A tryptophan on a loop is the landmark of this site on Pleckstrin homology domain-containing family J member 1, from jawed vertebrates. The binder is a nanobody, numbered sequentially along its chain. Nothing here is measured in a lab: every structure and effect is a computed prediction.

Target sequence: MRYNEKELRALSRQPAEMAAELGMRGPKKGSVVKRRLVKLVVNFLFYFRTDEAEPLGALLLERCRVSQEEPSAFSISFLEDPERKYHFECCGQEQCQAWVEALRRARWGSDSLEVMSICGKASSSTGMRSRR

Starting nanobody: QVQLVESGGGLVQAGDSLRLSCAASGRTLSNSYMGWFRQAPGKERERVASIYPSVGLIDYADSVKGRFTISRDNAKRTLYLQMNTLKPEDTAVYYCAARAPYSPAYWGQGTQVTVSS

Structure prediction before any mutation:
Amino acid sequence: MRYNEKELRALSRQPAEMAAELGMRGPKKGSVVKRRLVKLVVNFLFYFRTDEAEPLGALLLERCRVSQEEPSAFSISFLEDPERKYHFECCGQEQCQAWVEALRRARWGSDSLEVMSICGKASSSTGMRSRR
Amino acid sequence: QVQLVESGGGLVQAGDSLRLSCAASGRTLSNSYMGWFRQAPGKERERVASIYPSVGLIDYADSVKGRFTISRDNAKRTLYLQMNTLKPEDTAVYYCAARAPYSPAYWGQGTQVTVSS
């Protein structure tokens, strides 16, 4: 995603909905887990070196899948580029579940498509609730 | 609580323009972002445009870049979508959405846009 770098950096300084130091591994084969400050701001997930104010990068949470891989680990993958997969390690199951829920919610309307909430019924023509 | 109400939809011919409005009422959302979505029959809802007012960042879906413009009137608490050079494939129900931290998005009821060839 190509955004104005100045505006994106300004967004990374806004109050985070959720922030934590997590283990993070990028999609390249052979990459290793590194400690990153990870901040969820609106529908962007920013990641930073733990001692720096400028972000290393950002993930736009659009057309993506958030999966809990293990009790304390989750991944983010992108539908149009399945090999672009990021792995994250939390300190426990509760933190992992909280991150997965927050990330899924941040994906503009996709909460209802994944039926992650109790409101899976089609209460309107937008098709939110389904039998499954 | 926040209520969003879309208006300005209708039946137009290909090449025409329409301007959609989304009036917000209720609690003012801080650090929120807003957008327009659309859903054609039998298709998934897709993002059309989004705006992050706190920093002025705007983003468009590739299918509407150069034709649609999102804007906001803070005084009227209204979000707009100017749709130019409309095509039959733009036919859909258009939804206004806003999201604040720690909550699901707020959605309007939608306004129908139909573009005939």
């Amino acid at each position: 995603m190509r955004y104005n770098e100045k505006e994106l950096r300004a967004l990374s300084r806004q109050p985070a909905e959720m922030a934590a130091e997590l283990g993070m591994r990028g999609p390249k084969k052979g990459s290793v887990v590194k400690r990153r400050l990870v901040k969820l701001v609106v529908n962007f997930l920013f990641y930073f070196r733990t001692d720096e104010a400028e972000p290393l990068g950002a993930l736009l949470l659009e057309r993506c899948r958030v999966s809990q891989e293990e009790p304390s680990a989750f991944s983010i993958s992108f539908l149009e580029d399945p090999e672009r997969k990021y792995h994250f390690e939390c300190c426990g199951q509760e933190q992992c579940q909280a991150w997965v829920e927050a990330l899924r919610r941040a994906r503009w309307g996709s909460d209802s498509l994944e039926v992650m909430s109790i409101c899976g019924k089609a209460s309107s023509s937008t098709g939110m609730r389904s039998r499954r | 609580q926040v209520q969003l109400v879309e208006s300005g939809g209708g039946l137009v011919q290909a090449g025409d323009s329409l301007r959609l409005s989304c009036a917000a009422s209720g609690r003012t959302l801080s650090n929120s972002y807003m957008g327009w979505f659309r859903q054609a029959p039998g298709k998934e809802r897709e993002r059309v445009a989004s705006i992050y007012p706190s920093v002025g960042l705007i983003d468009y879906a590739d299918s509407v870049k150069g034709r649609f413009t999102i804007s906001r009137d803070n005084a009227k608490r209204t979000l707009y979508l100017q749709m130019n050079t409309l095509k039959p494939e733009d036919t859909a129900v258009y939804y206004c959405a806003a999201r604040a931290p720690y909550s699901p998005a707020y959605w309007g009821q939608g306004t129908q846009v139909t573009v005939s060839s």

That tryptophan is the target's W108. Each variant is built on the running best and compared with it.

## Positions 97 and 99

What does A97->M / R99->Y do in CDR3? A97 rests against target W108, and R99 forms a salt bridge with target E17. Predicted affinity is far lower, with no reliable binding pose. Lost charge pairing or crowding near W108 could be responsible.

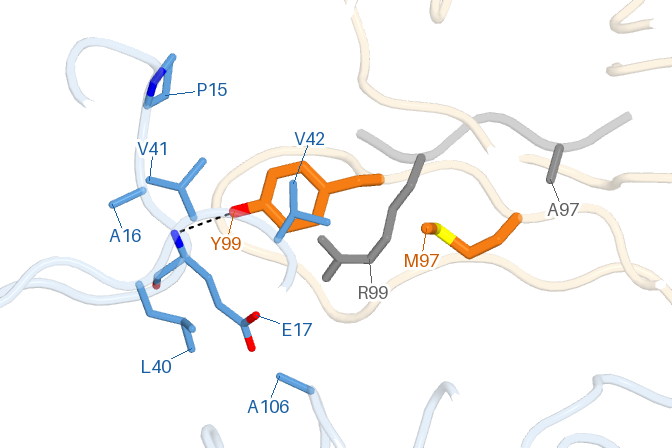
R99->Y / A97->M near target E17, V42 and A106, with old side chains gray, new ones orange and target residues blue. Here and below, any dashes link polar atoms that lie close in one sampled model; the text counts only contacts that most of the models share.

## Positions 33 and 105

How does Y33->I / A105->P fare? In CDR1, Y33 touches target V42, N43 and W108 and hydrogen-bonds to the target's A106 backbone; binder A105 has no steady contact. The variant greatly outperforms in silico and becomes the running best. I33 keeps V42 and W108, while P105 joins binder S50 and R99 in new contacts with W108. Together, the changes probably enclose the tryptophan more snugly.

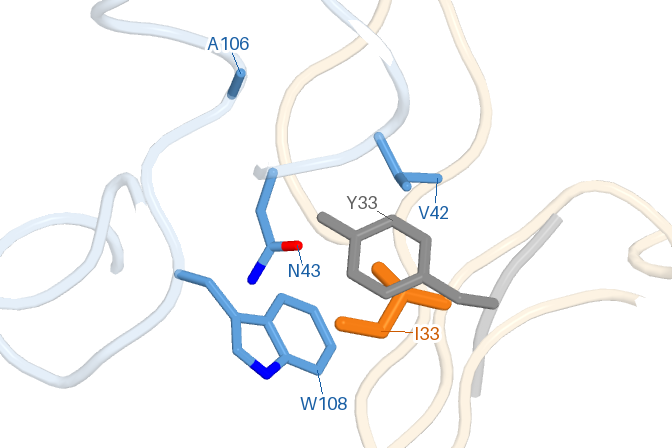
Y33->I beside target V42, N43, A106 and W108.

## Positions 50 and 104

What about S50->P / P104->L? S50 in CDR2 hydrogen-bonds to target W108, and P104 in CDR3 leans on target R105. The calculation strongly disfavors the pair. P50 only grazes W108, L104 still meets R105, and binder R47 no longer packs against target E62. Adding one proline and removing another may distort the backbone.

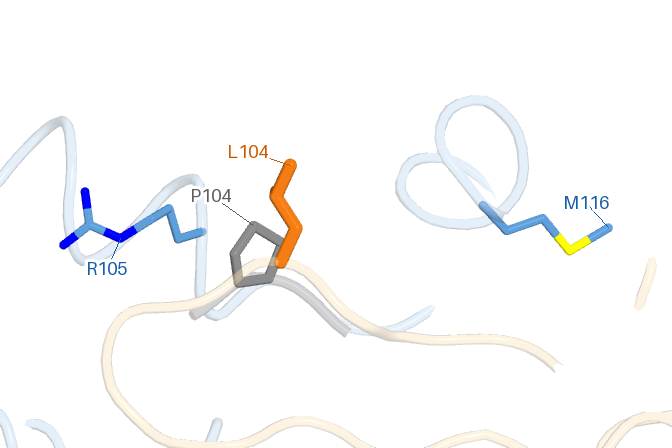
P104->L with target R105 and M116.

## Positions 35 and 52

Is G35->R / Y52->F expected to help? G35 in CDR1 skims target W108; Y52 in CDR2 contacts target L11, V42, N43 and F44, hydrogen-bonding to N43. It is expected to hurt badly, and no convincing complex emerges. Arginine may be too large for the glycine's place.

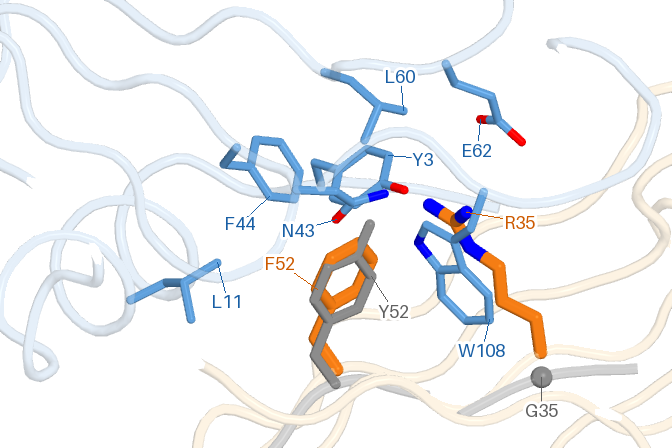
Y52->F / G35->R amid target L11, N43, F44 and W108.

## Positions 34 and 99

Where does M34->V / R99->W lead? M34 in CDR1 brushes target W108, while R99 now pairs with target E17 and hydrogen-bonds to the backbone of target V42 and R105. Predicted affinity drops steeply, and the pose becomes uncertain. Tryptophan cannot reproduce that charged network, a likely cause.

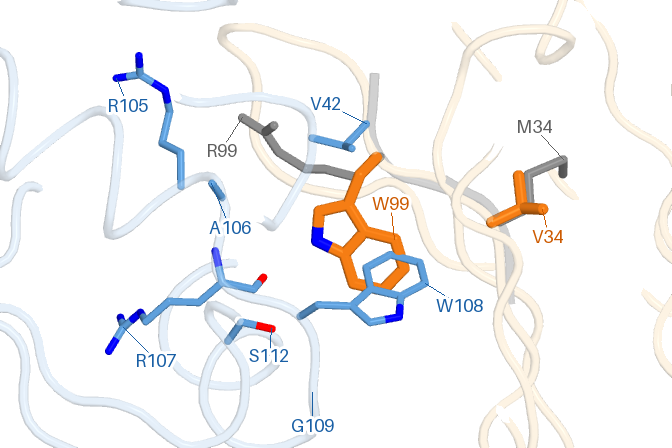
R99->W / M34->V laid onto the earlier design's pose, near target V42, R105 and W108.

## Positions 56 and 101

What follows from G56->A / P101->L? G56 in CDR2 lightly touches target E7, and P101 in CDR3 lies against target E17. The variant underperforms in silico. Both contacts persist, so they do not explain the loss.

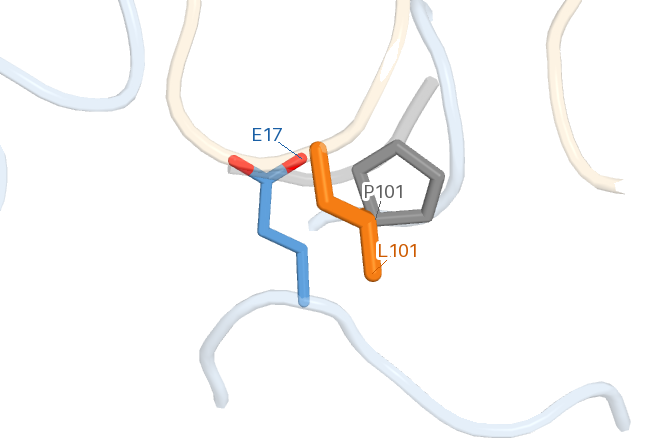
P101->L beside target E17.

## Positions 97 and 103

Does A97->G / S103->A matter? A97 contacts target W108, and S103 in CDR3 grazes target E17 and R105. Predicted affinity is about the same, so the running best stays. G97 barely reaches W108 and A103 only brushes R105, suggesting that neither original side chain contributes much.

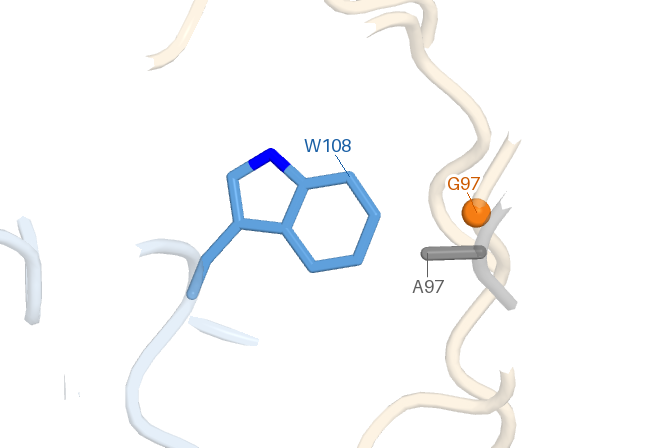
A97->G next to target W108.

## Positions 52 and 106

How is Y52->M / Y106->A judged? Y52 sits among target L11, V42, N43 and F44; binder Y106 makes no lasting contact. The calculation heavily disfavors it. M52 reaches only target Y3 and F44, and S50 loses its bond to W108. A flexible chain probably fills this patch less well than a ring, though Y106->A may also cost something.

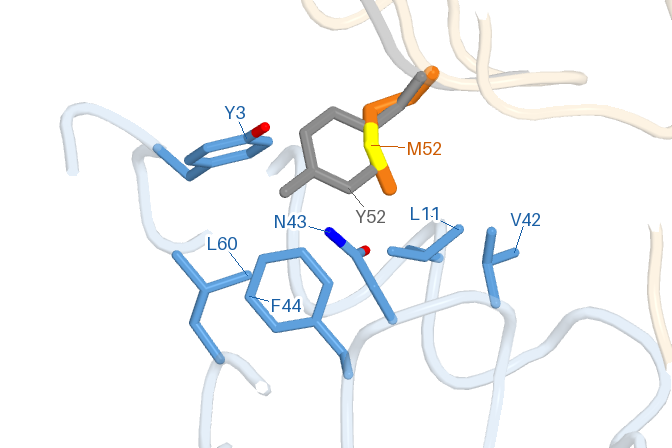
Y52->M among target Y3, L11, V42, N43 and F44.

## Positions 59 and 99

What happens with D59->E / R99->I? D59 in CDR2 hydrogen-bonds to target Y3, and R99 links target E17 with nearby backbone. Predicted affinity is much lower, without a dependable pose. Isoleucine offers neither charge nor side-chain hydrogen bonds, which again points to R99, although D59->E is not tested alone.

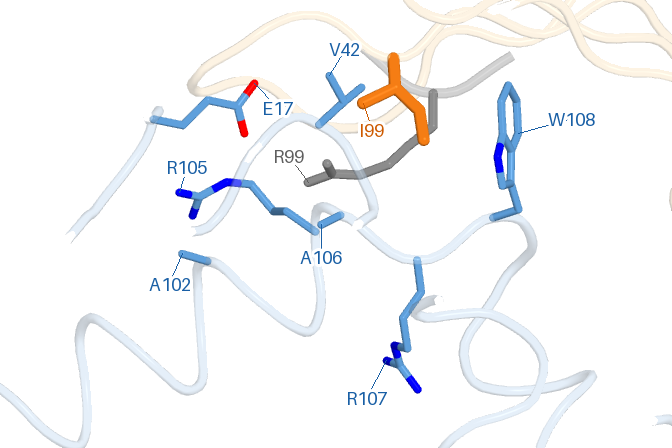
R99->I near target E17, V42, R105 and W108.

## Positions 52 and 104

How does Y52->H / P104->L compare? Y52 occupies the patch around target N43 and F44, and P104 touches target R105. The pair is expected to hurt. H52 keeps the N43 hydrogen bond and contacts with L11, V42 and F44, while L104 still meets R105. The smaller ring or a looser CDR3 could account for the decline.

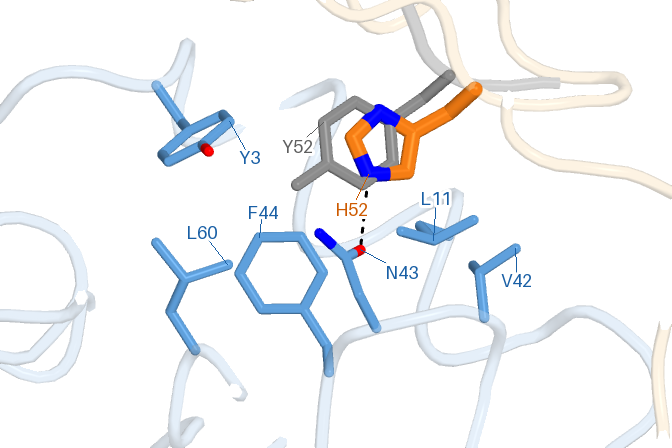
Y52->H with target L11, V42, N43 and F44.

## Positions 35 and 102

What comes of G35->F / Y102->H? G35 just reaches target W108; Y102 in CDR3 lies on target E17 and makes a backbone hydrogen bond to it. The variant underperforms severely in silico and yields no trustworthy pose. As with arginine, bulk at 35 is a plausible culprit, but H102 may share the blame.

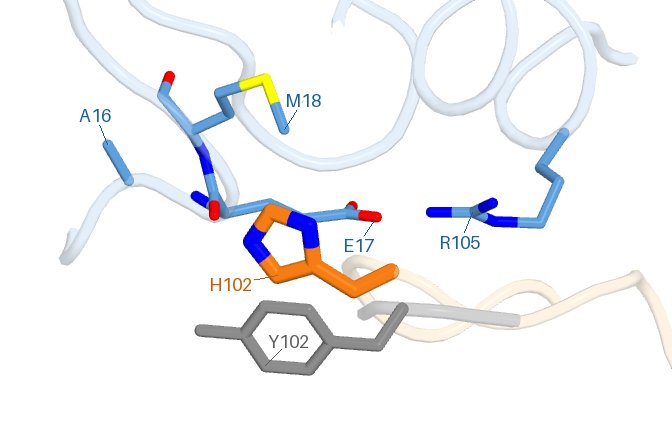
Y102->H laid onto the earlier design's pose, near target A16, E17, M18 and R105.

## Positions 50 and 102

What is the effect of S50->D / Y102->L? S50 bonds to target W108, and Y102 to target E17. Predicted affinity falls sharply. Both bonds survive, but binder E44, R47 and D59 lose interactions with target R63, E62 and Y3, respectively. An extra negative charge near D59 may unsettle that flank, or leucine may replace the ring poorly.

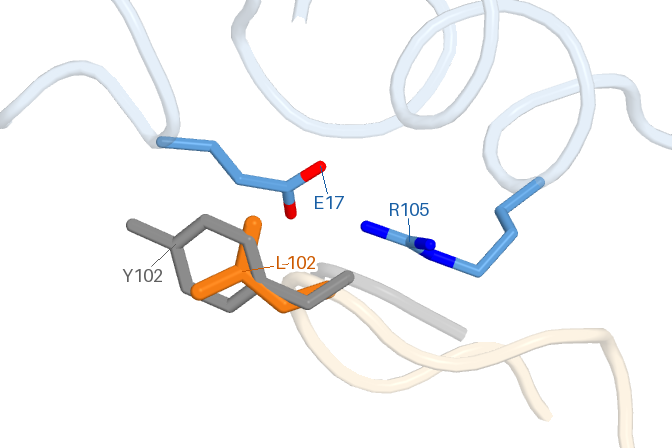
Y102->L with target E17 and R105, the old binder laid onto the new pose.

## Positions 32 and 57

What does S32->A / L57->M bring? S32 in CDR1 skims target V42, and L57 in CDR2 rests on target Y3 and E7. The calculation favors this variant, which becomes the running best. A32 has no steady contact, whereas M57 adds target L8 and F44. Methionine's longer reach into these hydrophobic residues is the likelier explanation.

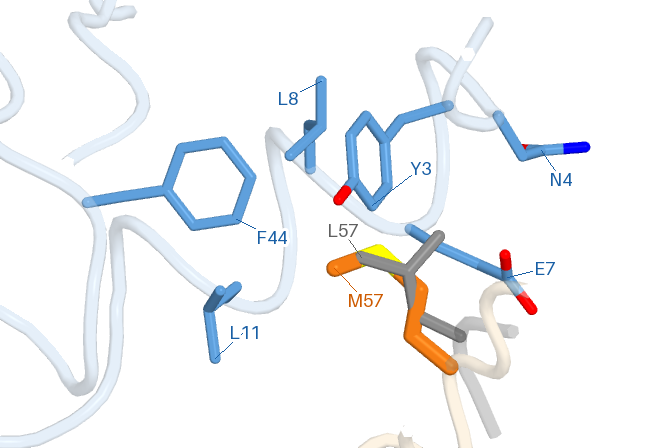
L57->M among target Y3, E7, L8 and F44.

## Positions 31 and 101

How does N31->I / P101->R perform? N31 in CDR1 has no stable contact, and P101 lies against target E17. Predicted affinity is higher, and both changes are carried forward. I31 stays off the target, R101 only grazes target P15, A16 and E17, and binder A32 settles against V42. Attraction to E17 might contribute, but the contacts give no clear explanation.

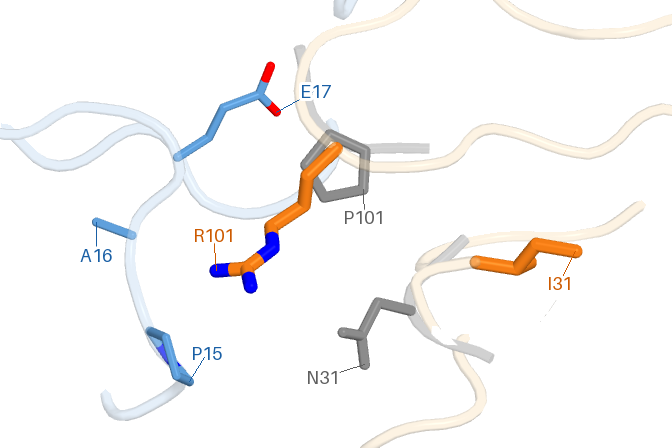
P101->R / N31->I, with target P15, A16 and E17.

## Positions 50 and 52

What does the calculation make of S50->N / Y52->F? S50 hydrogen-bonds to target W108, and Y52 to target N43. It finds little difference, and the running best stands. N50 touches W108 and bonds to target Y3, while D59 loses its bond there. F52 keeps the tyrosine's packing and adds Y3. The ring seems to matter more than its hydroxyl, which casts suspicion on G35->R in the earlier pairing.

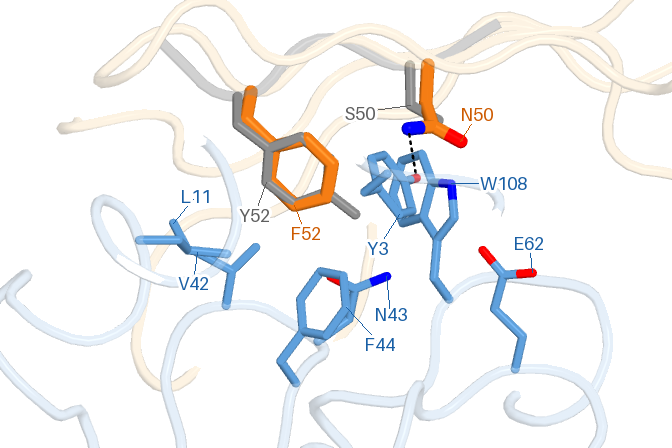
Y52->F / S50->N among target Y3, N43, F44 and W108.

## Positions 99 and 104

And R99->W / P104->L? R99 bridges to target E17 and touches W108, while P104 contacts target R105. The changes are expected to hurt greatly, leaving no credible pose. Every variant lacking R99 loses its pose, so its polar network is the probable reason.

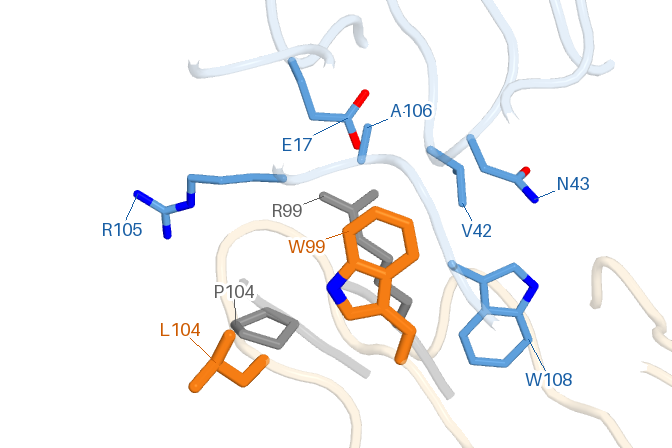
R99->W / P104->L near target E17, V42, R105 and W108.

## The overall best

The best design carries N31->I / S32->A / Y33->I / L57->M / P101->R / A105->P. Its predicted affinity is far higher than the start's, and its interface is modelled with confidence.

Final nanobody: QVQLVESGGGLVQAGDSLRLSCAASGRTLSIAIMGWFRQAPGKERERVASIYPSVGMIDYADSVKGRFTISRDNAKRTLYLQMNTLKPEDTAVYYCAARARYSPPYWGQGTQVTVSS

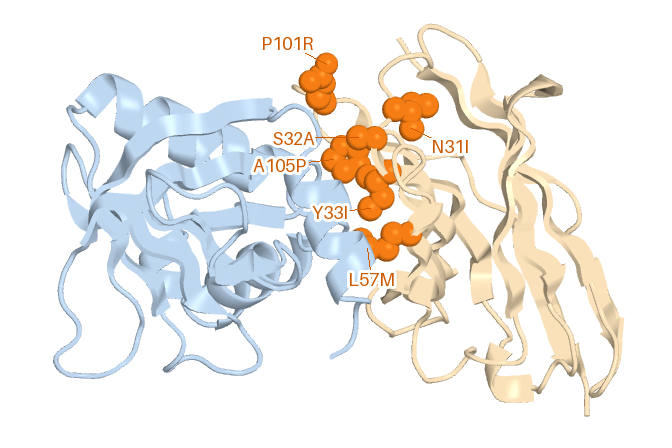
The final complex, with the target pale blue, the binder pale orange and side chains that differ from the start as orange spheres.

## What the target wants

Because changes come in pairs, single-position preferences are inferences. The predictions favor enclosing target W108 with nonpolar binder residues I33, F37 and P105, beside a small, neutral polar residue at 50. They favor arginine at binder 99, pairing with target E17 and bonding to nearby backbone, with Y102 alongside.

Around target L11, V42 and F44, they favor tyrosine or phenylalanine at binder 52, and methionine at 57 reaching toward target L8. On the flank, binder E44, R47 and D59 form modelled salt bridges with target R63, E62 and R2.

The changes to avoid are those recurring or prominent in disfavored variants: replacing binder R99, P104 or Y102, adding bulk at G35, placing proline or aspartate at 50, and giving up the six-membered ring at 52.